# Reading an antibody interface, swap by swap

The target is a muconolactone isomerase domain-containing protein from Mycobacteriales.

Target sequence: MSTLTFLVNHIVERPAELDDHEWDNIVAREREIAAERIRRGMIAGLWRVPGRAANWGLWRVCSAEELHELLTSLPLARWSTFDVHLLARHPLMDPEDT

Starting antibody Fv, with heavy (HC) and light (LC) chains each numbered sequentially: VH: DVQLQESGPSLVKPSQTLSLTCSVTGDSISVYLWSWIRKFPGNRLEYMGYVNYEGGAHYNPSLKSRISITRDTSKNQYYLDLNSVTTEDTATYYCANGDGAYWGQGTLVTVSA VL: DIVLTQSPATLSVTPGNSVSLSCRASQSFNGYLHWYQQKSHESPRLLIKATSQRESGIPSRFSGSGSGTDFTLSINSVETEDFGMYFCQQSTAYPDTFGGGTKLEIK

Predicted complex (target, then binder):
Amino acid sequence: MSTLTFLVNHIVERPAELDDHEWDNIVAREREIAAERIRRGMIAGLWRVPGRAANWGLWRVCSAEELHELLTSLPLARWSTFDVHLLARHPLMDPEDT
Amino acid sequence: DVQLQESGPSLVKPSQTLSLTCSVTGDSISVYLWSWIRKFPGNRLEYMGYVNYEGGAHYNPSLKSRISITRDTSKNQYYLDLNSVTTEDTATYYCANGDGAYWGQGTLVTVSA
Amino acid sequence: DIVLTQSPATLSVTPGNSVSLSCRASQSFNGYLHWYQQKSHESPRLLIKATSQRESGIPSRFSGSGSGTDFTLSINSVETEDFGMYFCQQSTAYPDTFGGGTKLEIK
């Protein structure tokens, strides 16, 4: 099964109407899901943007449709902006070049 | 493979501060919410409070004037301080992650003169 | 605070039979009603999260259901390792609260 590589910028805007307890629980659920996706190899890298409620993720999934479902099912999705970039493998990353 | 371990005194005198440490291995404490829960004699459980993934703490209102929960991310530990204890604070104290998937083994703390 | 009332307080059952444990909330809420098992000298073990979602590694004989104020943990074909205390917990309304527990014991 082949995978595609996406670079995803995820920006979160906390809504004013949620209290800290409600927000903490939603973020905790998202982090559980993200941790499981990392363990399954769907997220190959995840980096925080310093000073922002944002990250960059390197996703390896089977299709754009799968990525769409994975992103939109996140607990934070309704308060999130995703900027998605499909990437192609670069020949310099092939292990056989001697 | 996340593991939690409580440590601290097993006996505390009334009016003193009960101080416990939870040591976490297998993951960074910046990932989850981290809670303290206690079980009284007679099997009653009480949620005491938690520290979030940014170090903000939130407490059960019944304890708010006496409780402090803090963390040290460099040691991967978080802490409970309960001030002005009485014999009614005798309980088994547990640390746990916020969704309850991982618990420490618990430590019995007795408050007695 | 949401009060969770568990019934019965003690439930005696012969291994192989099925049981249901009740947790009733003092007010209706949507969301996060969880079930824990605690055996003697052990820490609580999460069985069911969010009313009906079985935690990874929990046997399929455990299931959760309910809504509003009435929630149920079902154990089909109880096994000897299932005896112990069972607690419900809500995490929807601050502060989180636990039920008083049901002791499941051998008949």
């Amino acid at each position: 099964m082949s995978t595609l590589t996406f670079l995803v910028n995820h920006i979160v805007e906390r809504p004013a109407e949620l209290d800290d307890h409600e927000w903490d629980n939603i973020v905790a659920r998202e982090r559980e899901i993200a941790a499981e996706r990392i363990r399954r190899g769907m997220i190959a890298g995840l980096w925080r943007v310093p000073g922002r409620a944002a990250n960059w993720g390197l996703w390896r999934v089977c299709s754009a449709e799968e990525l769409h479902e994975l992103l939109t099912s996140l607990p934070l999705a309704r308060w999130s902006t995703f900027d998605v970039h499909l990437l192609a493998r670069h020949p310099l990353m092939d292990p056989e070049d001697t | 493979d996340v593991q939690l371990q409580e440590s601290g005194p097993s006996l505390v005198k009334p009016s003193q501060t009960l101080s416990l440490t939870c040591s976490v291995t297998g993951d960074s404490i910046s990932v989850y919410l981290w809670s303290w829960i206690r079980k009284f004699p007679g099997n009653r459980l009480e949620y005491m409070g938690y520290v979030n993934y940014e170090g903000g703490a939130h407490y059960n209102p019944s304890l708010k004037s006496r409780i402090s929960i803090t963390r040290d991310t460099s040691k991967n530990q978080y802490y409970l301080d309960l001030n002005s204890v009485t014999t009614e604070d005798t309980a088994t104290y547990y640390c746990a992650n916020g969704d309850g998937a991982y618990w420490g083994q618990g430590t019995l703390v007795t408050v007695s003169a | 605070d949401i009060v969770l009332t568990q019934s019965p307080a003690t439930l005696s059952v012969t291994p192989g039979n099925s049981v249901s444990l009740s947790c009733r909330a003092s007010q209706s809420f949507n969301g996060y009603l969880h079930w824990y098992q605690q055996k003697s000298h052990e820490s609580p073990r999460l069985l069911i999260k969010a009313t009906s979602q079985r935690e990874s590694g929990i046997p399929s004989r455990f299931s959760g259901s309910g809504s509003g104020t009435d929630f149920t943990l079902s154990i089909n074909s109880v096994e000897t390792e299932d005896f112990g205390m069972y607690f419900c917990q809500q995490s929807t309304a601050y502060p989180d609260t636990f039920g008083g527990g049901t002791k499941l014991e051998i008949k």

Every structure here is a prediction, and each verdict on binding is computed from those models, not measured.

## The contacts around E32 and D20

Variant 1 makes the swaps HC Y32F, HC D99N and LC S91D. HC Y32 and HC D99 both lie against the target's E32, while LC S91 grazes its H21 and N25. (Residues without a chain label are always the target's.) The variant is predicted to bind far better and becomes the parent, the design that later swaps build on.

HC F32 packs on R31 as well as E32, HC V31 now rests on R31, and LC D91 still only grazes the target. HC N99 hydrogen-bonds to E32. Replacing a like-charge repulsion with a hydrogen bond plausibly helps, though no swap is tested alone.

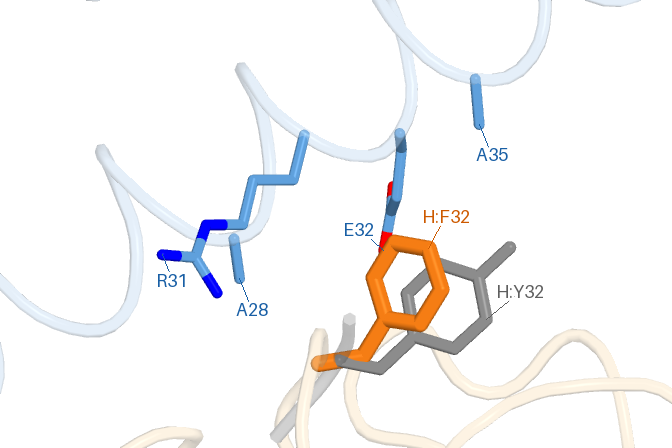
HC Y32F beside target A28, R31, E32 and A35, with the old side chain gray, the new one orange and target residues blue. Only one of the repeated predictions is pictured each time, with dashes for its possible hydrogen bonds; only those that persist from model to model count as bonds in the text.

Variant 2 carries HC H58R, LC T51V and LC Y94S. HC H58 packs on D20, LC Y94 packs on H21, and LC T51 has no steady contact. This design is predicted to bind better and takes over as parent. HC R58 forms salt bridges with D20 and D24, the likeliest source of the gain. LC S94 still meets H21, and LC V51 stays clear.

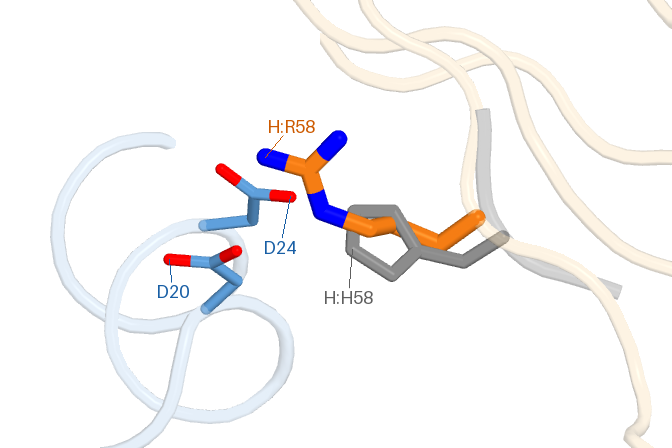
HC H58R with target D20 and D24.

## The helical face from H21 to R31

Variant 3 combines HC F32D, HC L33V, HC Y53L and LC N30K. HC F32 covers R31 and E32, HC L33 covers D24, N25 and A28, and HC Y53 covers D24, V27 and R31. LC N30 makes no lasting contact. Predicted binding is far worse, and no reliable pose emerges. Three packing residues shrink at once, and an acid probably returns beside E32.

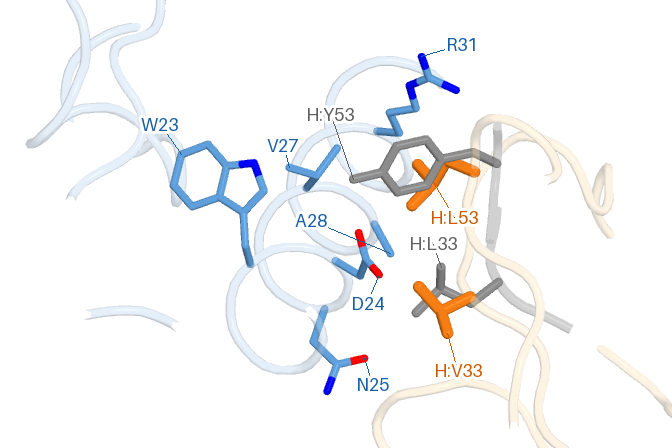
HC Y53L and HC L33V near target D24, V27, A28 and R31.

Variant 4 tries HC N52K with LC D91Q, LC T92L and LC D96L. In the parent, HC N52 hydrogen-bonds to D24, and LC D91 has a backbone bond to N25 and a salt bridge to R29. LC T92, through a backbone bond, and LC D96 both engage H21. The variant is predicted to bind far worse. Its placement is uncertain, so disruption of this polar network is only a possible cause.

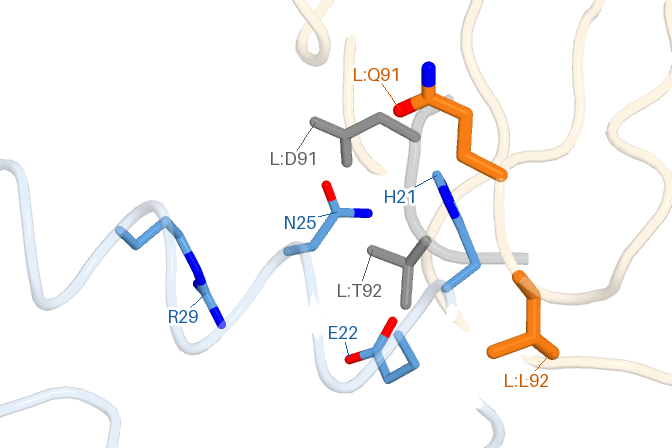
LC D91Q and LC T92L with target H21, E22, N25 and R29.

In variant 5 the swaps are HC V31H, HC N52G, HC Y53T and LC D96E. The old residues contact, respectively, R31, D24, the D24–V27–R31 patch and H21. The model predicts far worse binding and cannot settle on a pose. Glycine and threonine would leave much of that patch uncovered.

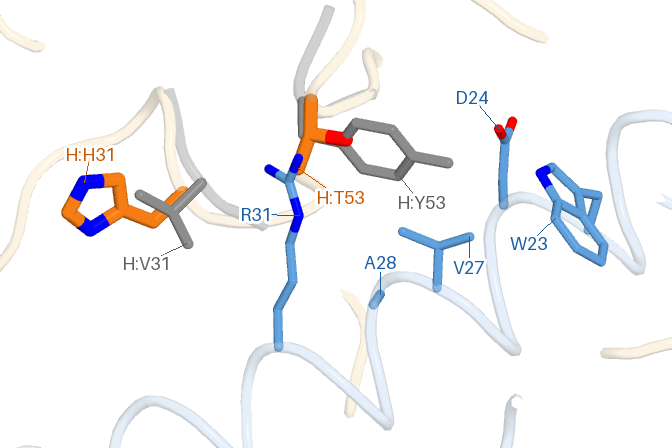
HC Y53T and HC V31H, laid onto the parent's pose, near target D24, V27 and R31.

Variant 6 brings HC S30R, HC F32Y, HC Y50F and HC N99G. HC S30 brushes R31, and HC F32 packs on R31 and E32. HC Y50 lies against H21 and D24 and hydrogen-bonds to D24, as HC N99 does to E32. It is predicted to bind far worse, without a dependable pose. Phenylalanine and glycine cannot make those side-chain hydrogen bonds, which may explain the drop.

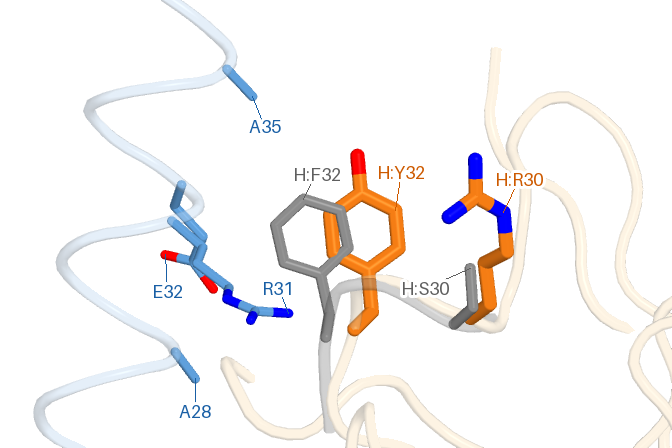
HC F32Y and HC S30R, laid onto the parent's pose, with target A28, R31, E32 and A35.

## The charged contacts at D20, D24 and R29

Variant 7 makes HC R58Y, LC D91S and LC T92S. HC R58 pairs with D20 and D24, LC D91 engages N25 and R29, and LC T92 has its backbone bond to H21. The result is predicted to bind worse. HC Y58 packs on H21, and both serines only skim the target. LC Y32 gains a hydrogen bond to R29, apparently too little to offset the lost salt bridges.

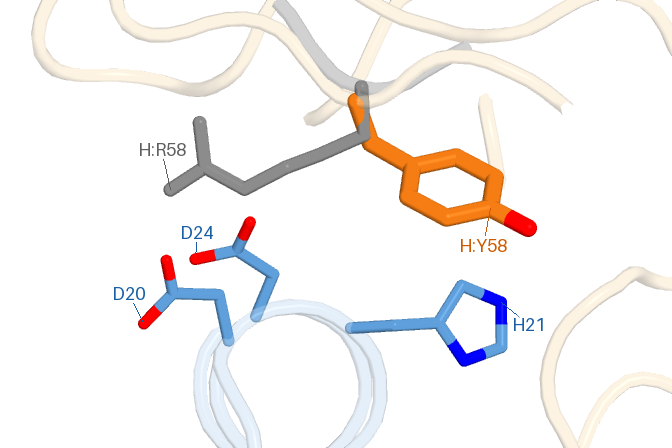
HC R58Y with target D20, H21 and D24.

Variant 8 joins HC S30V, HC Y50W, LC Y32I and LC T92S. HC S30 brushes R31, HC Y50 sits on H21 and D24, LC Y32 packs on R29, and LC T92 bonds to H21. Far worse binding is predicted, and the pose is unresolved. Tryptophan is bulkier than tyrosine and lacks its hydroxyl, so it may fit poorly against D24.

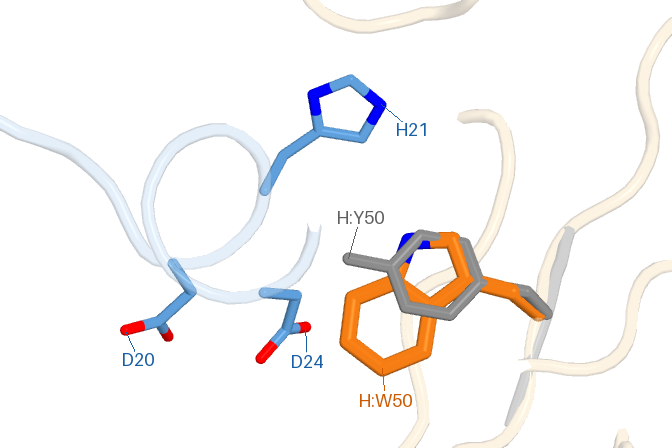
HC Y50W, laid onto the parent's pose, with target D20, H21 and D24.

Variant 9 introduces HC I29V, LC Y32E, LC E55V and LC S94L. LC Y32 rests on R29 and LC S94 on H21, while the other two have no steady contact. It is predicted to bind better and is the new parent.

LC E32 takes over the R29 salt bridge from LC D91. LC L94 packs on H21, HC Y50 gains a hydrogen bond to that histidine, and the two valines stay off the target. A better-placed acid and a larger nonpolar surface against H21 could both contribute.

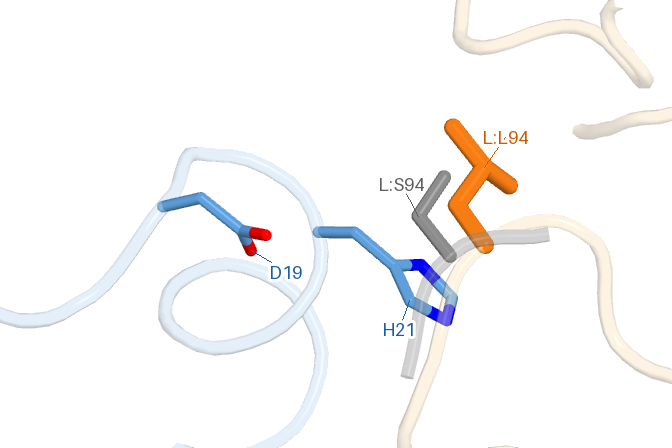
LC S94L with target D19 and H21.

## The hydrogen bonds to D24 and H21

Variant 10 carries HC N52L, HC Y53F, HC R58K and LC D96E. HC N52 and HC Y53 both hydrogen-bond to D24, HC R58 bridges D20 and D24, and LC D96 bonds to H21. The prediction is far worse binding.

HC L52 merely packs on D24, HC F53 lies on V27, A28 and R31, and HC K58 touches D20 without a salt bridge. LC E96 keeps the H21 bond, and HC E54 gains salt bridges to R31 and R48. These seem not to compensate for stripping polar partners from D24, since a covered carboxylate needs donors to replace the water it loses.

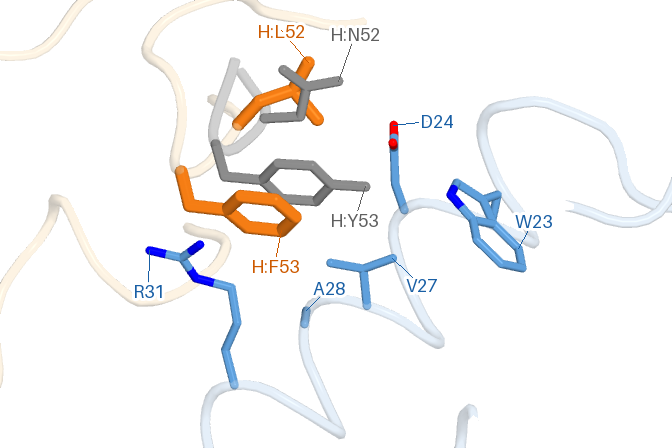
HC Y53F and HC N52L near target D24, V27, A28 and R31.

Variant 11 makes HC V31L, HC A57P, LC T92S and LC D96S. HC V31 packs on R31 and has a backbone bond to it, and HC A57 has no steady contact. LC T92 now only grazes H21 and E22, while LC D96 bonds to H21. Predicted to bind better, this variant replaces the parent.

HC L31 keeps the backbone bond, HC P57 stays clear and LC S92 still grazes. LC S96 lets go of H21, and HC R58 loses its D20 salt bridge. However, LC D91 gains hydrogen bonds to H21 and N25. Removing a neighbouring acid may let it settle there, though the contacts do not fully explain the gain.

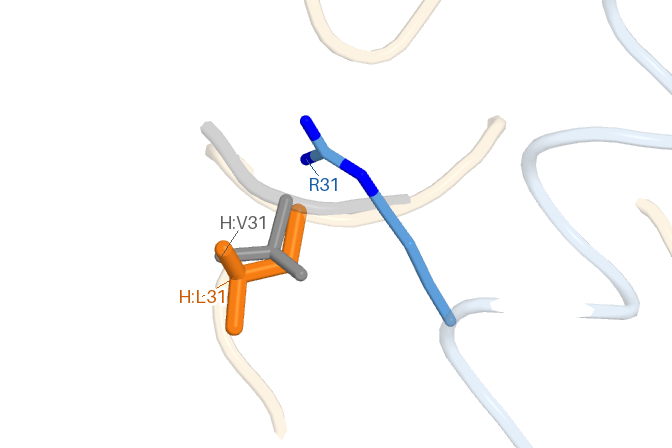
HC V31L with target R31.

Variant 12 tries HC L33I, HC Y53I, LC D91R and LC S92T. HC L33 spans D24, N25 and A28, and HC Y53 bonds to D24 while covering V27 and R31. LC D91 bonds to H21 and N25, and LC S92 barely reaches the target. The design is predicted to bind worse.

HC I33 loses N25, HC I53 loses D24, LC R91 keeps only backbone bonds, and LC T92 remains peripheral. HC R58 regains its D20 salt bridge, but the lost hydrogen bonds and packing probably matter more.

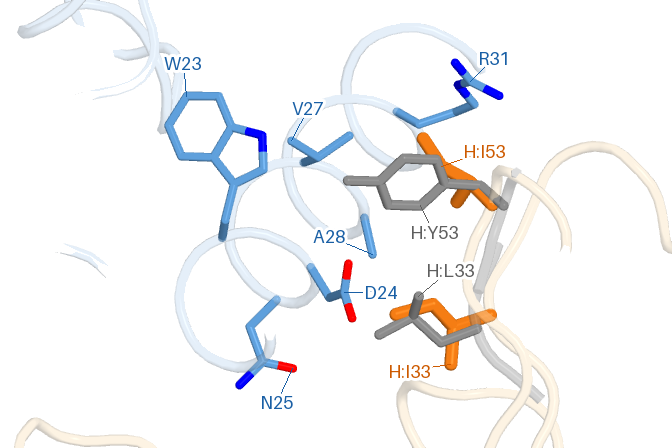
HC Y53I and HC L33I near target D24, N25, V27, A28 and R31.

Variant 13 combines HC Y50N, HC R58K and LC D91T. HC Y50 hydrogen-bonds to H21 and D24, HC R58 pairs with D24, and LC D91 holds H21 and N25. Binding is predicted to be far worse, with no trustworthy pose. Asparagine can donate hydrogen bonds but probably lacks the reach and packing surface of tyrosine.

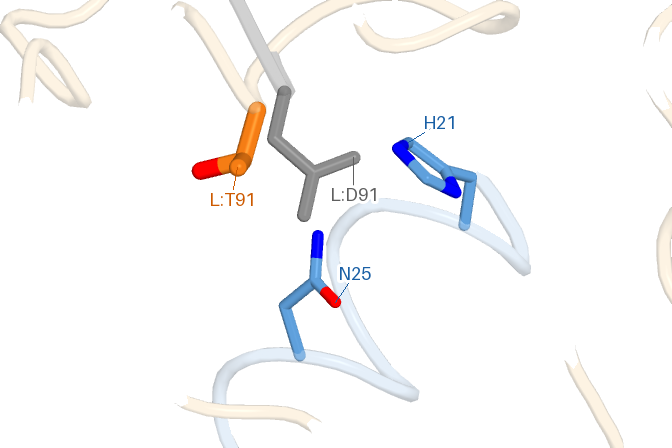
LC D91T with target H21 and N25.

## The heavy-chain loops along the helix

Variant 14 makes HC L33F, HC Y50N and HC R58I, replacing three residues that all touch D24. It is predicted to bind far worse, and no clear arrangement is found. Isoleucine cannot form the salt bridge, and phenylalanine may crowd the helix near A28.

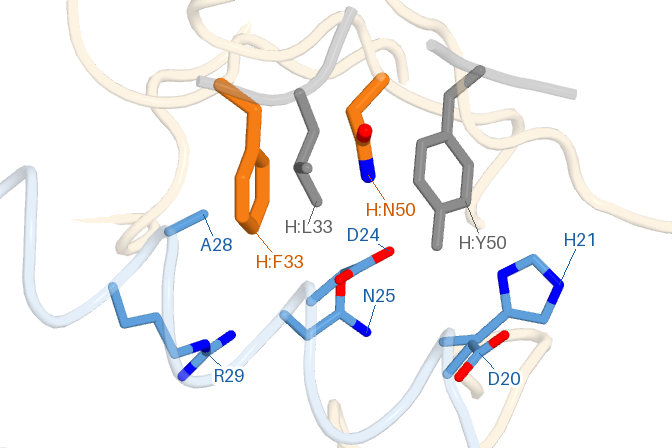
HC L33F and HC Y50N near target H21, D24, N25 and A28.

Variant 15 brings HC F32R, HC R58Y, LC D91W and LC S92E. The old residues, in order, pack on R31 and E32, pair with D24, bond to H21 and N25, and graze H21 and E22. The models predict far worse binding and leave the pose in doubt. With both ends of the site altered, no single cause can be assigned.

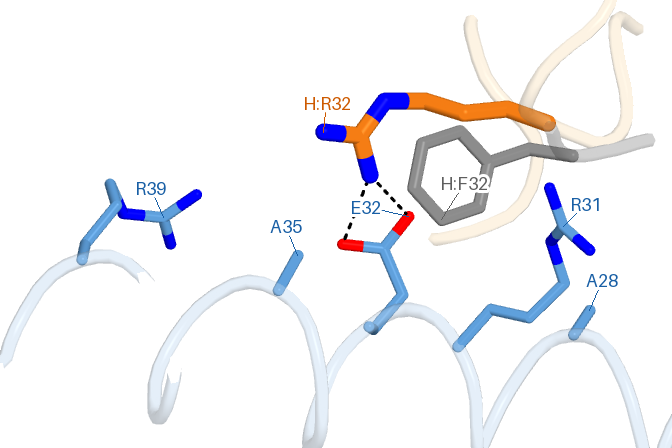
HC F32R with target A28, R31, E32, A35 and R39.

Variant 16 carries HC L31F, HC L33D and HC R58K. HC L31 has a backbone bond to R31, HC L33 packs on D24, N25 and A28, and HC R58 pairs with D24. This combination is predicted to bind far worse.

HC F31 keeps the backbone bond, but HC D33 puts a negative charge beside D24, and HC K58 again forms no salt bridge. The hydrogen bonds from HC Y53 to D24 and from LC D91 to N25 also disappear. Repulsion at a less well partnered D24 is the likely reason.

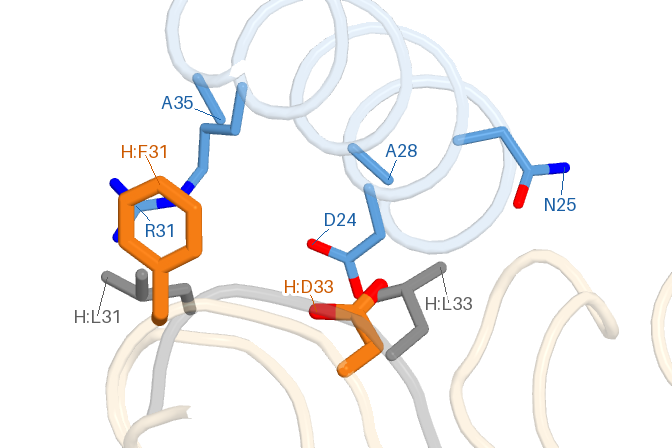
HC L33D and HC L31F near target D24, N25, A28 and R31.

Variant 17 makes HC Y50F, HC Y53K and HC N99Q. Both tyrosines hydrogen-bond to D24, and HC N99 bonds to E32. The variant is predicted to bind far worse and cannot be placed with confidence. Both hydroxyls are gone, and the lysine may sit uncomfortably near R31.

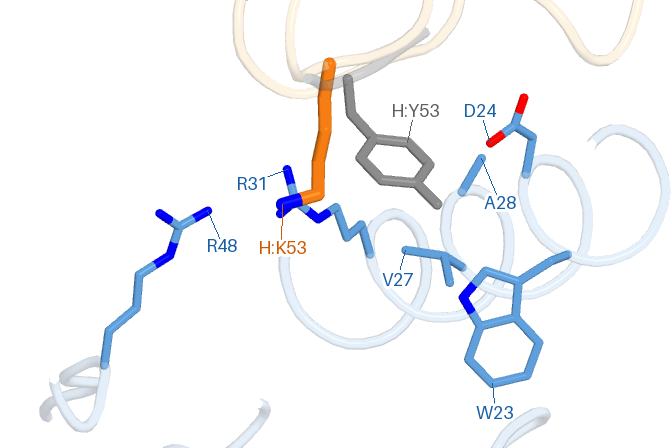
HC Y53K, laid onto the parent's pose, near target D24, V27, R31 and R48.

## What the target asks of a binder

The best design is variant 11, which accumulates the swaps of variants 1, 2, 9 and 11. It has a confidently modelled interface and is predicted to bind far better than the start.

Its sequences: VH: DVQLQESGPSLVKPSQTLSLTCSVTGDSVSLFLWSWIRKFPGNRLEYMGYVNYEGGPRYNPSLKSRISITRDTSKNQYYLDLNSVTTEDTATYYCANGNGAYWGQGTLVTVSA VL: DIVLTQSPATLSVTPGNSVSLSCRASQSFNGELHWYQQKSHESPRLLIKAVSQRVSGIPSRFSGSGSGTDFTLSINSVETEDFGMYFCQQDSALPSTFGGGTKLEIK

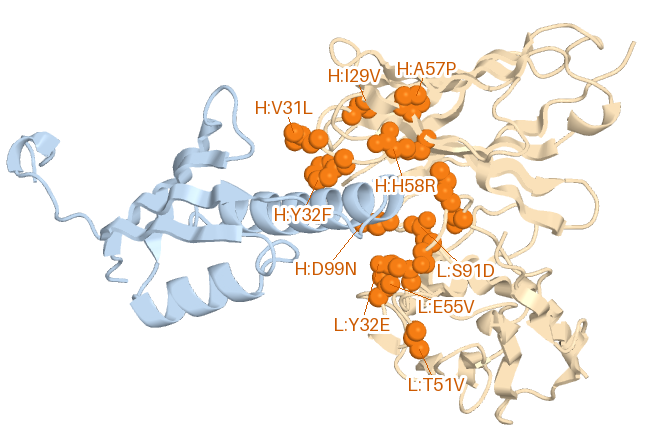
The final complex, with the target pale blue, the binder pale orange and side chains that differ from the start as orange spheres.

The site is a helical surface running from D20 to E32 and centred on D24. The predictions favor surrounding that aspartate with hydrogen-bond donors: tyrosines at HC 50 and HC 53, asparagine at HC 52 and arginine at HC 58. Lysine at HC 58 forms no salt bridge wherever a pose is available.

For packing, the predictions favor HC L33 over A28, the ring of HC Y53 over V27 and R31, and HC F32 against R31 and E32. The target's E32 suits the neutral amide of HC N99. In the light chain, the favored design has LC E32 paired with R29, LC D91 bonded to H21 and N25, and LC L94 against H21. The hydrogen bond from LC D96 appears dispensable.

The predictions argue against placing acids beside the target's D24 or E32, removing the donors around D24, and shrinking the aromatic residues that cover the helix. Because swaps always come in groups, these preferences are inferred from patterns across variants.